Substitutions in an antibody Fv against an XRE family regulator

The target is an XRE family transcriptional regulator from Cyanobacteriota.

Target sequence: MPIRNKIKALAESRGDNTNYKFWKRSGLPQTTAYRVYRNPAAYPSEAVLEVICAAYGVQPGDCLEYVPETASDEQDDSGD

Starting Fv, numbered sequentially along each chain: VH: QVQLQQSGAELARPGASVKLSCKASGYTFTLVYNSWVKQRTGQGLEWIGENFAFFDNTYHNEKFRGKATLTADKSSSTAYVQLSSLTSEDSAVYFCARFNNITDEVYWGQGTLVTVSA VL: DVLMTQTPLSLPVSLGDQASISCRSSQSLLDDDGDNYQEWYLQKPGQSPKLLIYKMSGDLSGVPDRFSGSGSGTDFTLKISRVEAEDLGVYYCFQHFGGPSTFGGGTKLEIK

All structures and effects described here come from computation, and none has been measured experimentally.

The first trial makes heavy N57D, heavy I102L and light D31I in the starting design. Heavy N57 hydrogen-bonds to the backbone of target G27, heavy I102 grazes target R25, and light D31 forms a salt bridge with target K21. Introducing these substitutions is predicted to lower binding, so the start remains the running best. The variant cannot be placed reliably on the target. Losing a charge pair may contribute, but the three effects cannot be separated.

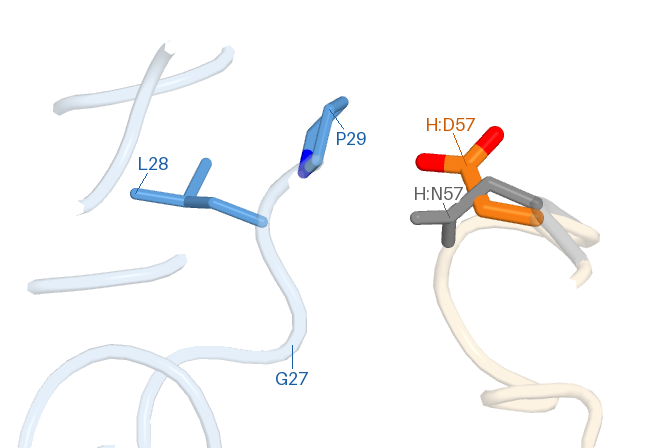
Heavy N57D is laid onto the earlier pose near target G27, L28 and P29, with the old side chain gray, the new one orange and target residues blue. Throughout, dashed lines are the polar contacts of just the one model drawn; the text goes by what most predictions agree on, which may be fewer bonds.

Trial 2 makes light D33N, changing an aspartate that hydrogen-bonds to target N17 and pairs with target K21. No effect on affinity is expected, and the substitution is not kept. The neutral amide retains the hydrogen bond and packing but gives up the salt bridge, perhaps cheaply because light D31 and D35 also pair with that lysine.

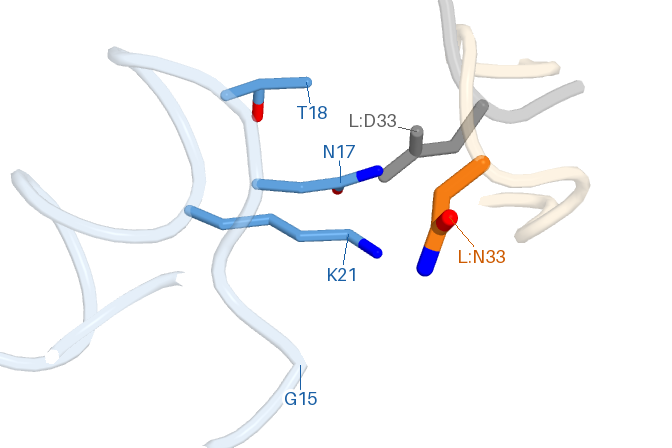
Light D33N is shown with target G15, N17, T18 and K21.

Trial 3 combines heavy Y59I, light D31N and light F97S. The original residues meet target W23, K21 and Y20, respectively. This set weakens predicted binding and is dropped. No dependable pose emerges, though removing two aromatic contacts and a charge together is a plausible cause.

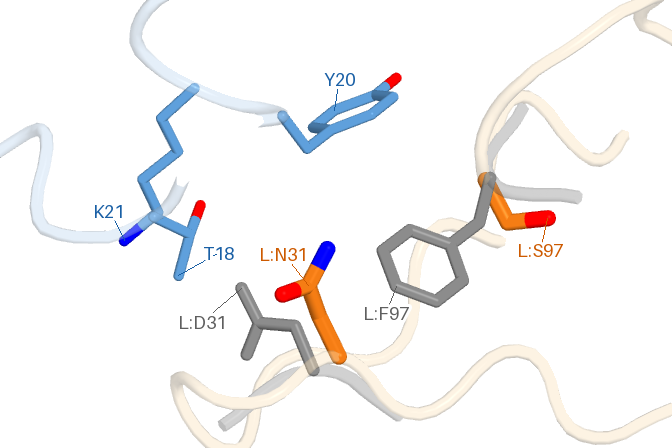
Light D31N and F97S appear beside target T18, Y20 and K21.

Trial 4 makes heavy Y33K, heavy Y59H and light F97Y. Heavy Y33 hydrogen-bonds to the backbone of target W23 and K24, while the other two rest against target W23 and Y20. Computationally, this variant binds less favorably than the running best and is set aside. Its placement is uncertain. The new lysine might be repelled by target K24, but it is never tested alone.

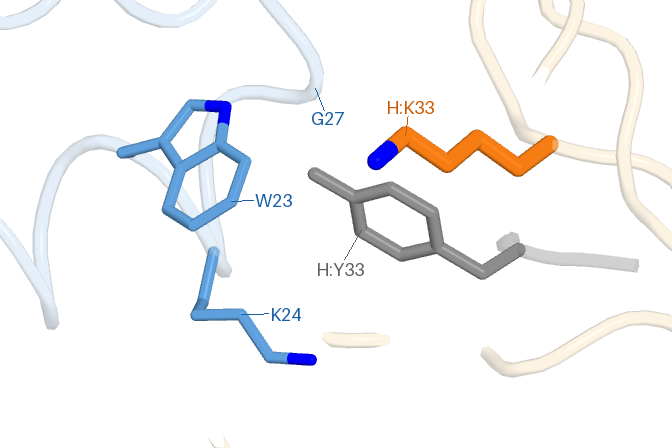
Heavy Y33K is shown with target W23, K24 and G27.

Trial 5 brings in heavy F54D, heavy F55W and light D35E. Between them, the phenylalanines cover target L28, A47, E50 and V51, and light D35 pairs with target K21. Introducing the three is expected to lower binding, and none is kept. Without a trustworthy pose the reason is tentative, but an aspartate seems poorly suited to a largely nonpolar patch edged by target E50.

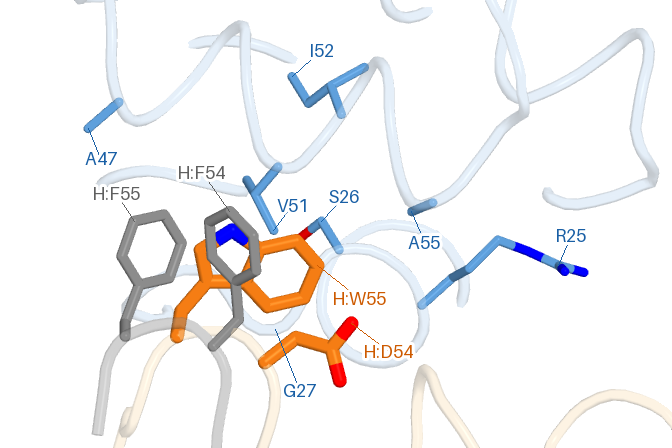
Heavy F55W and F54D are overlaid on the earlier pose near target G27, A47, V51 and A55.

Trial 6 makes light D33E, lengthening the acid that contacts target N17 and K21. The expected effect on affinity is negligible, and the aspartate stays. The glutamate lies against target G15 and N17 with neither the hydrogen bond nor the salt bridge, which suggests that both are dispensable here.

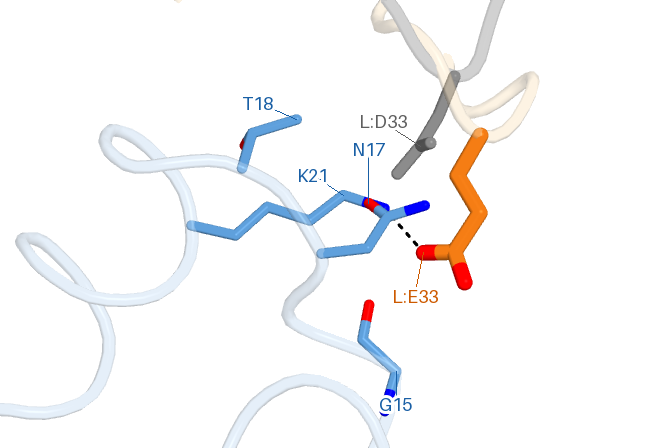
Light D33E appears with target G15, N17, T18 and K21.

Trial 7 combines heavy F55N, light D33V and light Y37G. Heavy F55 covers target L28, A47 and V51, light D33 meets target N17 and K21, and light Y37 leans on target Y20 and K21. The combination weakens modelled binding and is discarded. No clear binding mode is found. Glycine has no side chain and asparagine is small and polar, so lost packing is a likely cost.

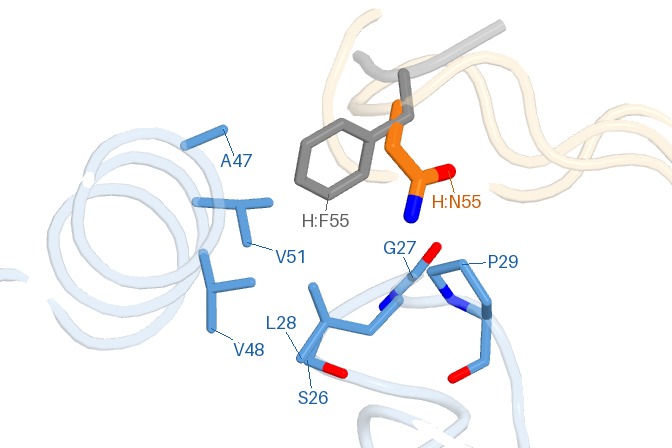
Heavy F55N is laid onto the earlier pose beside target L28, A47, V48 and V51.

Trial 8 makes heavy N57Q, light D31N and light D32S. The old residues respectively bond to the backbone of target G27, pair with target K21 and brush target T18. In the computation, the variant compares unfavorably with the running best, which stands. Its contacts cannot be assigned. The longer amide may miss the backbone, or removing two acids may reduce attraction to the lysine.

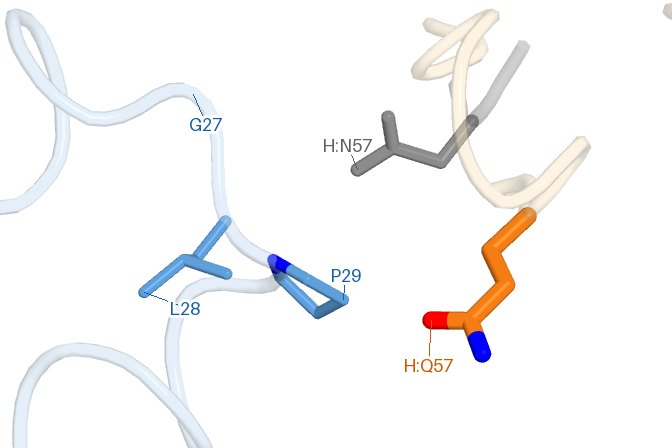
Heavy N57Q is shown with target G27, L28 and P29.

Trial 9 tests heavy F55T alone, removing the ring that sits on target L28, A47 and V51. Introducing threonine is predicted to lower binding, so phenylalanine stays. The complex no longer settles into a reliable pose, suggesting that the starting design depends on this hydrophobic contact.

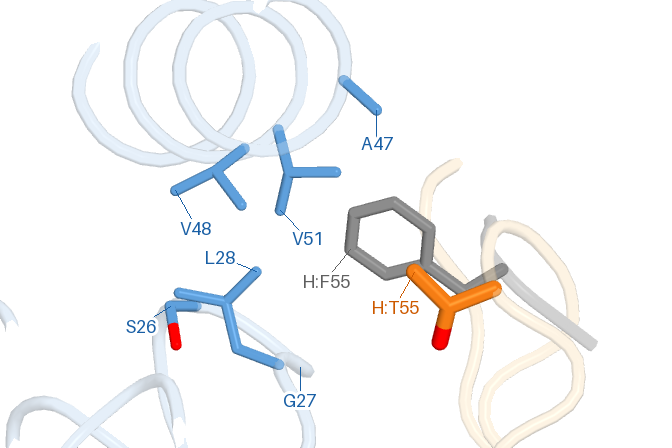
Heavy F55T appears near target L28, A47, V48 and V51.

Trial 10 combines heavy F52L, heavy Y59N and light D33E. Heavy F52 lies over target S26, G27 and V51, heavy Y59 meets target W23, and light D33 meets target N17 and K21. The predicted effect on affinity is detrimental, and the set is dropped. The pose is unresolved, but since light D33E is tolerated alone, suspicion falls on the loss of one or both rings.

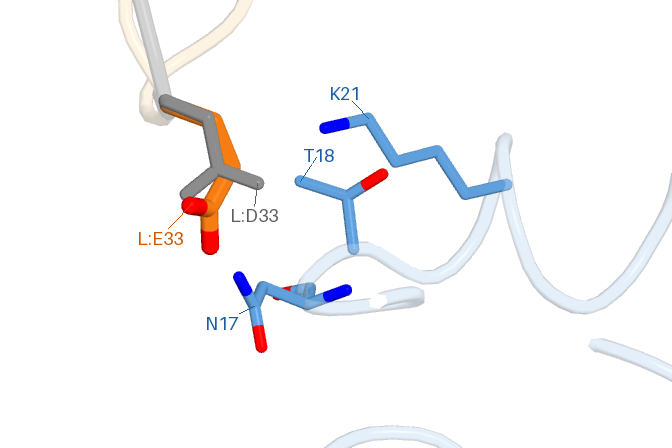
Light D33E is overlaid on the earlier pose with target N17, T18 and K21.

Trial 11 makes heavy Y59F, taking the hydroxyl off the ring that touches target W23. This leaves predicted binding essentially unchanged and is not adopted. Phenylalanine packs against the same tryptophan, so the hydroxyl appears to add little.

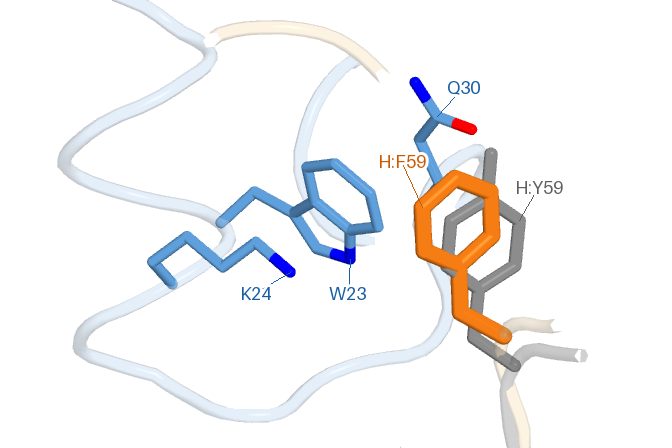
Heavy Y59F is shown with target W23, K24 and Q30.

Trial 12 makes heavy Y33W, N101H and I102L. Heavy Y33 lies against target K24 and bonds to the backbone there and at W23, while heavy N101 packs against target R25 and heavy I102 only grazes it. Computationally, this variant binds far more favorably than the running best and replaces it, carrying all three substitutions forward.

The tryptophan retains only the backbone bond to target K24, but its packing extends to target G27. The histidine hydrogen-bonds to target Y20 and touches K24, and the leucine nestles among target Y20, K21, K24 and R25. Lysine and arginine have nonpolar stems beneath their charged tips, and covering these probably helps, although no single substitution can take the credit.

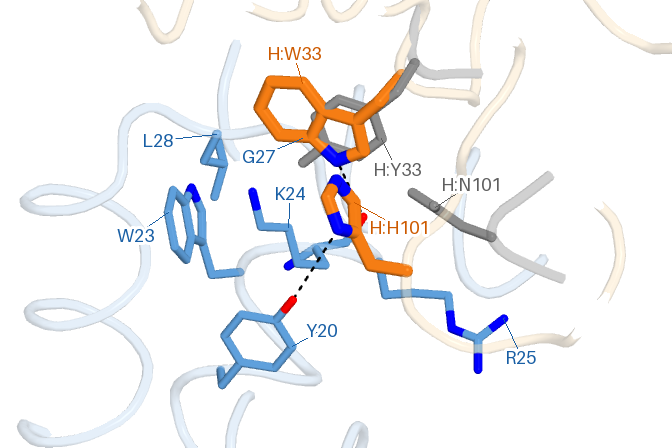
Heavy Y33W and N101H appear with target Y20, W23, K24, R25 and G27.

Trial 13 makes heavy N57T, where the asparagine bonds to the backbone of target G27 and now also touches P29. Introducing threonine is expected to leave binding intact, and the running best is unchanged. The new residue hardly reaches target G27, so that hydrogen bond seems to matter little in this design.

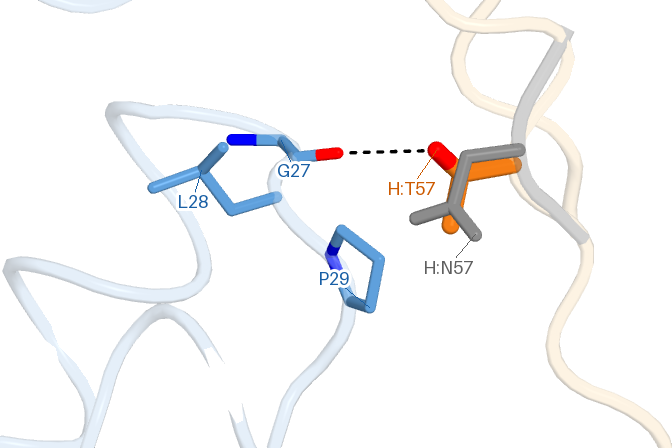
Heavy N57T is shown beside target G27, L28 and P29.

Trial 14 makes heavy F55S, again removing the ring from target L28, A47 and V51. No appreciable effect on affinity is expected, and the substitution is not kept. Serine hydrogen-bonds to the backbone of target G27 and still touches V51, while heavy H101 loses its bond to target Y20. The contrast with threonine in trial 9 may reflect serine's new bond, or the support now supplied by the trial 12 substitutions.

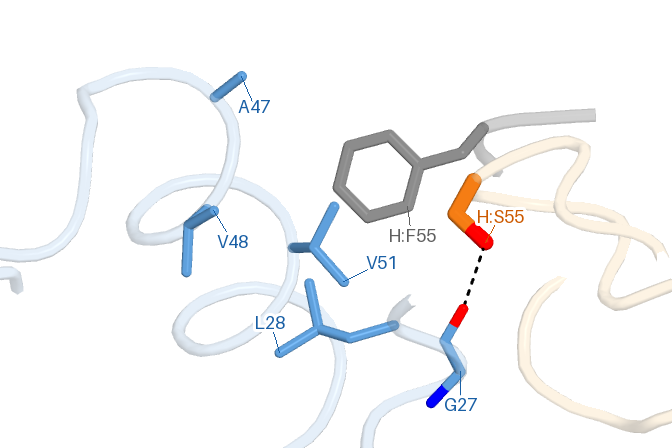
Heavy F55S appears with target G27, L28, A47 and V51.

Trial 15 makes heavy E50A, removing the acid that forms a salt bridge with target K24. This greatly weakens predicted binding and is rejected. No credible pose remains. In the running best, heavy W33 and H101 flank that lysine, and a partly enclosed positive charge is probably costly without a negative partner.

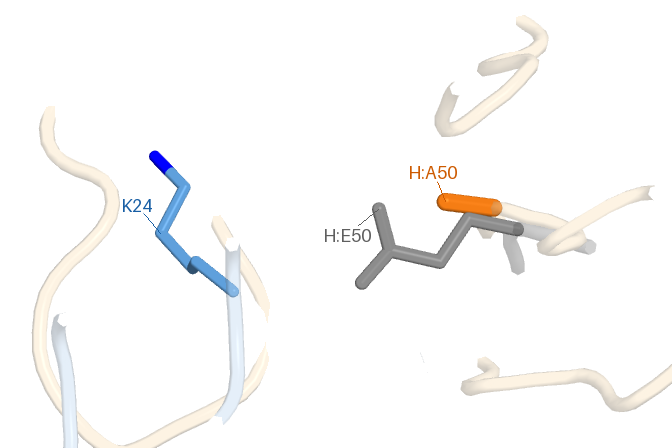
Heavy E50A is shown with target K24.

Trial 16 combines heavy W33Y, N57T and H101V. The tryptophan contacts target K24 and G27, the asparagine G27 and P29, and the histidine Y20 and K24. As modelled, this variant binds far less favorably than the running best and is discarded. Tyrosine keeps target K24 but misses G27, threonine only skims G27, and valine bonds through its backbone to target R25. Heavy L102 loses target K21 and K24 while gaining A55. Since heavy N57T is tolerated alone, the loss probably arises at heavy 33, 101 or both.

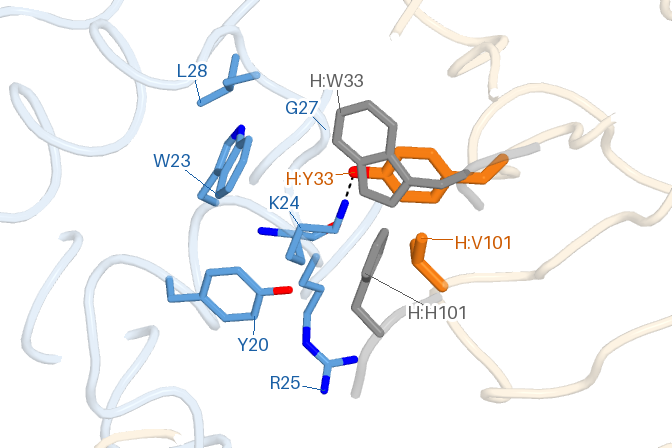
Heavy W33Y and H101V appear near target Y20, K24, R25 and G27.

Trial 17 makes heavy D104G, at a CDR-H3 residue with no persistent target contact. Introducing glycine is predicted to raise binding, and this design becomes the running best. The glycine makes no lasting contact either, and heavy H101 loses its hydrogen bond to target Y20, so the contacts do not explain the gain. A change in loop shape or flexibility is one possibility.

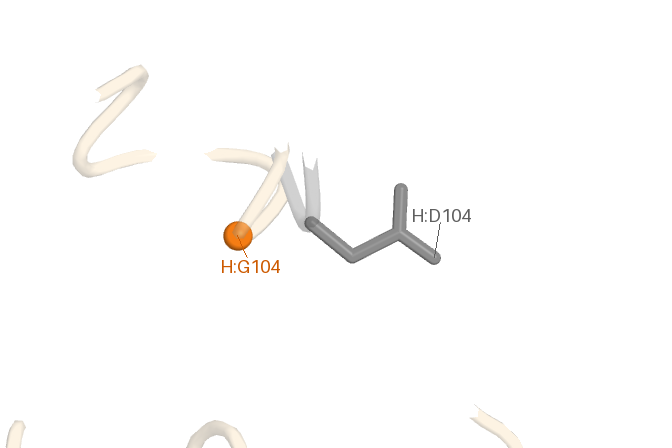
Heavy D104G is shown with no target residue close enough to draw.

Trial 18 makes heavy L102T, replacing the leucine that lies against target K21, K24 and R25. The predicted effect on affinity is strongly detrimental, and leucine stays. Threonine only brushes target R25, and is probably too short and polar to cover those side-chain stems.

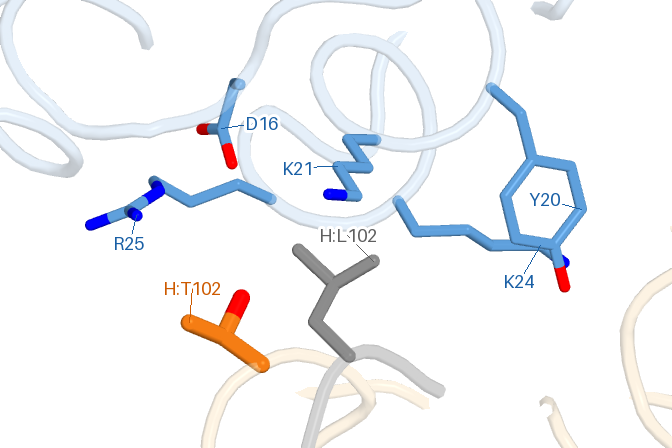
Heavy L102T appears with target Y20, K21, K24 and R25.

The best design overall comes from trial 17. It carries heavy Y33W, N101H, I102L and D104G, has a confidently modelled interface, and is predicted to bind far better than the start.

Final design: VH: QVQLQQSGAELARPGASVKLSCKASGYTFTLVWNSWVKQRTGQGLEWIGENFAFFDNTYHNEKFRGKATLTADKSSSTAYVQLSSLTSEDSAVYFCARFNHLTGEVYWGQGTLVTVSA VL: DVLMTQTPLSLPVSLGDQASISCRSSQSLLDDDGDNYQEWYLQKPGQSPKLLIYKMSGDLSGVPDRFSGSGSGTDFTLKISRVEAEDLGVYYCFQHFGGPSTFGGGTKLEIK

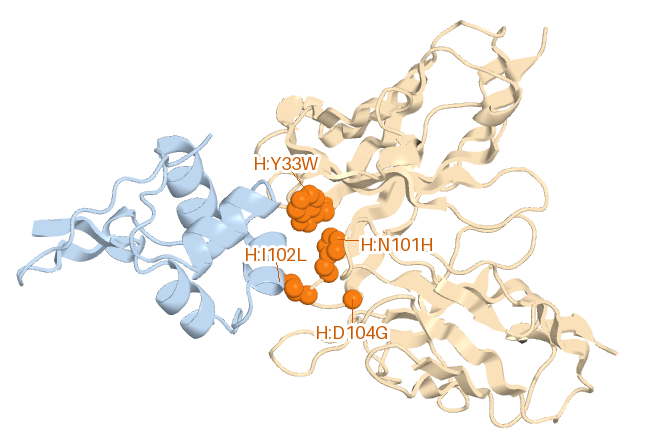
The final complex shows the target in pale blue and the binder in pale orange, with side chains that differ from the start as orange spheres.

The predictions favor a binder that surrounds target K24 and its helical neighbors with both charge and packing. The clearest needs are an acid at heavy 50 and a leucine-sized hydrophobic residue at heavy 102; alanine and threonine, respectively, are the choices to avoid. Tryptophan at heavy 33 and histidine at heavy 101 are favored together, and glycine is preferred to aspartate at heavy 104.

Around this core, the favored design keeps aromatic residues at heavy 52, 54 and 59 and light 37 and 97, along with light-chain acids near target K21. That evidence comes from combined substitutions, so it mainly warns against stripping several such contacts at once. There is more freedom for asparagine or glutamate at light 33, threonine at heavy 57 and phenylalanine at heavy 59. At heavy 55, phenylalanine is the safer choice, although serine is tolerated with the improved core in place.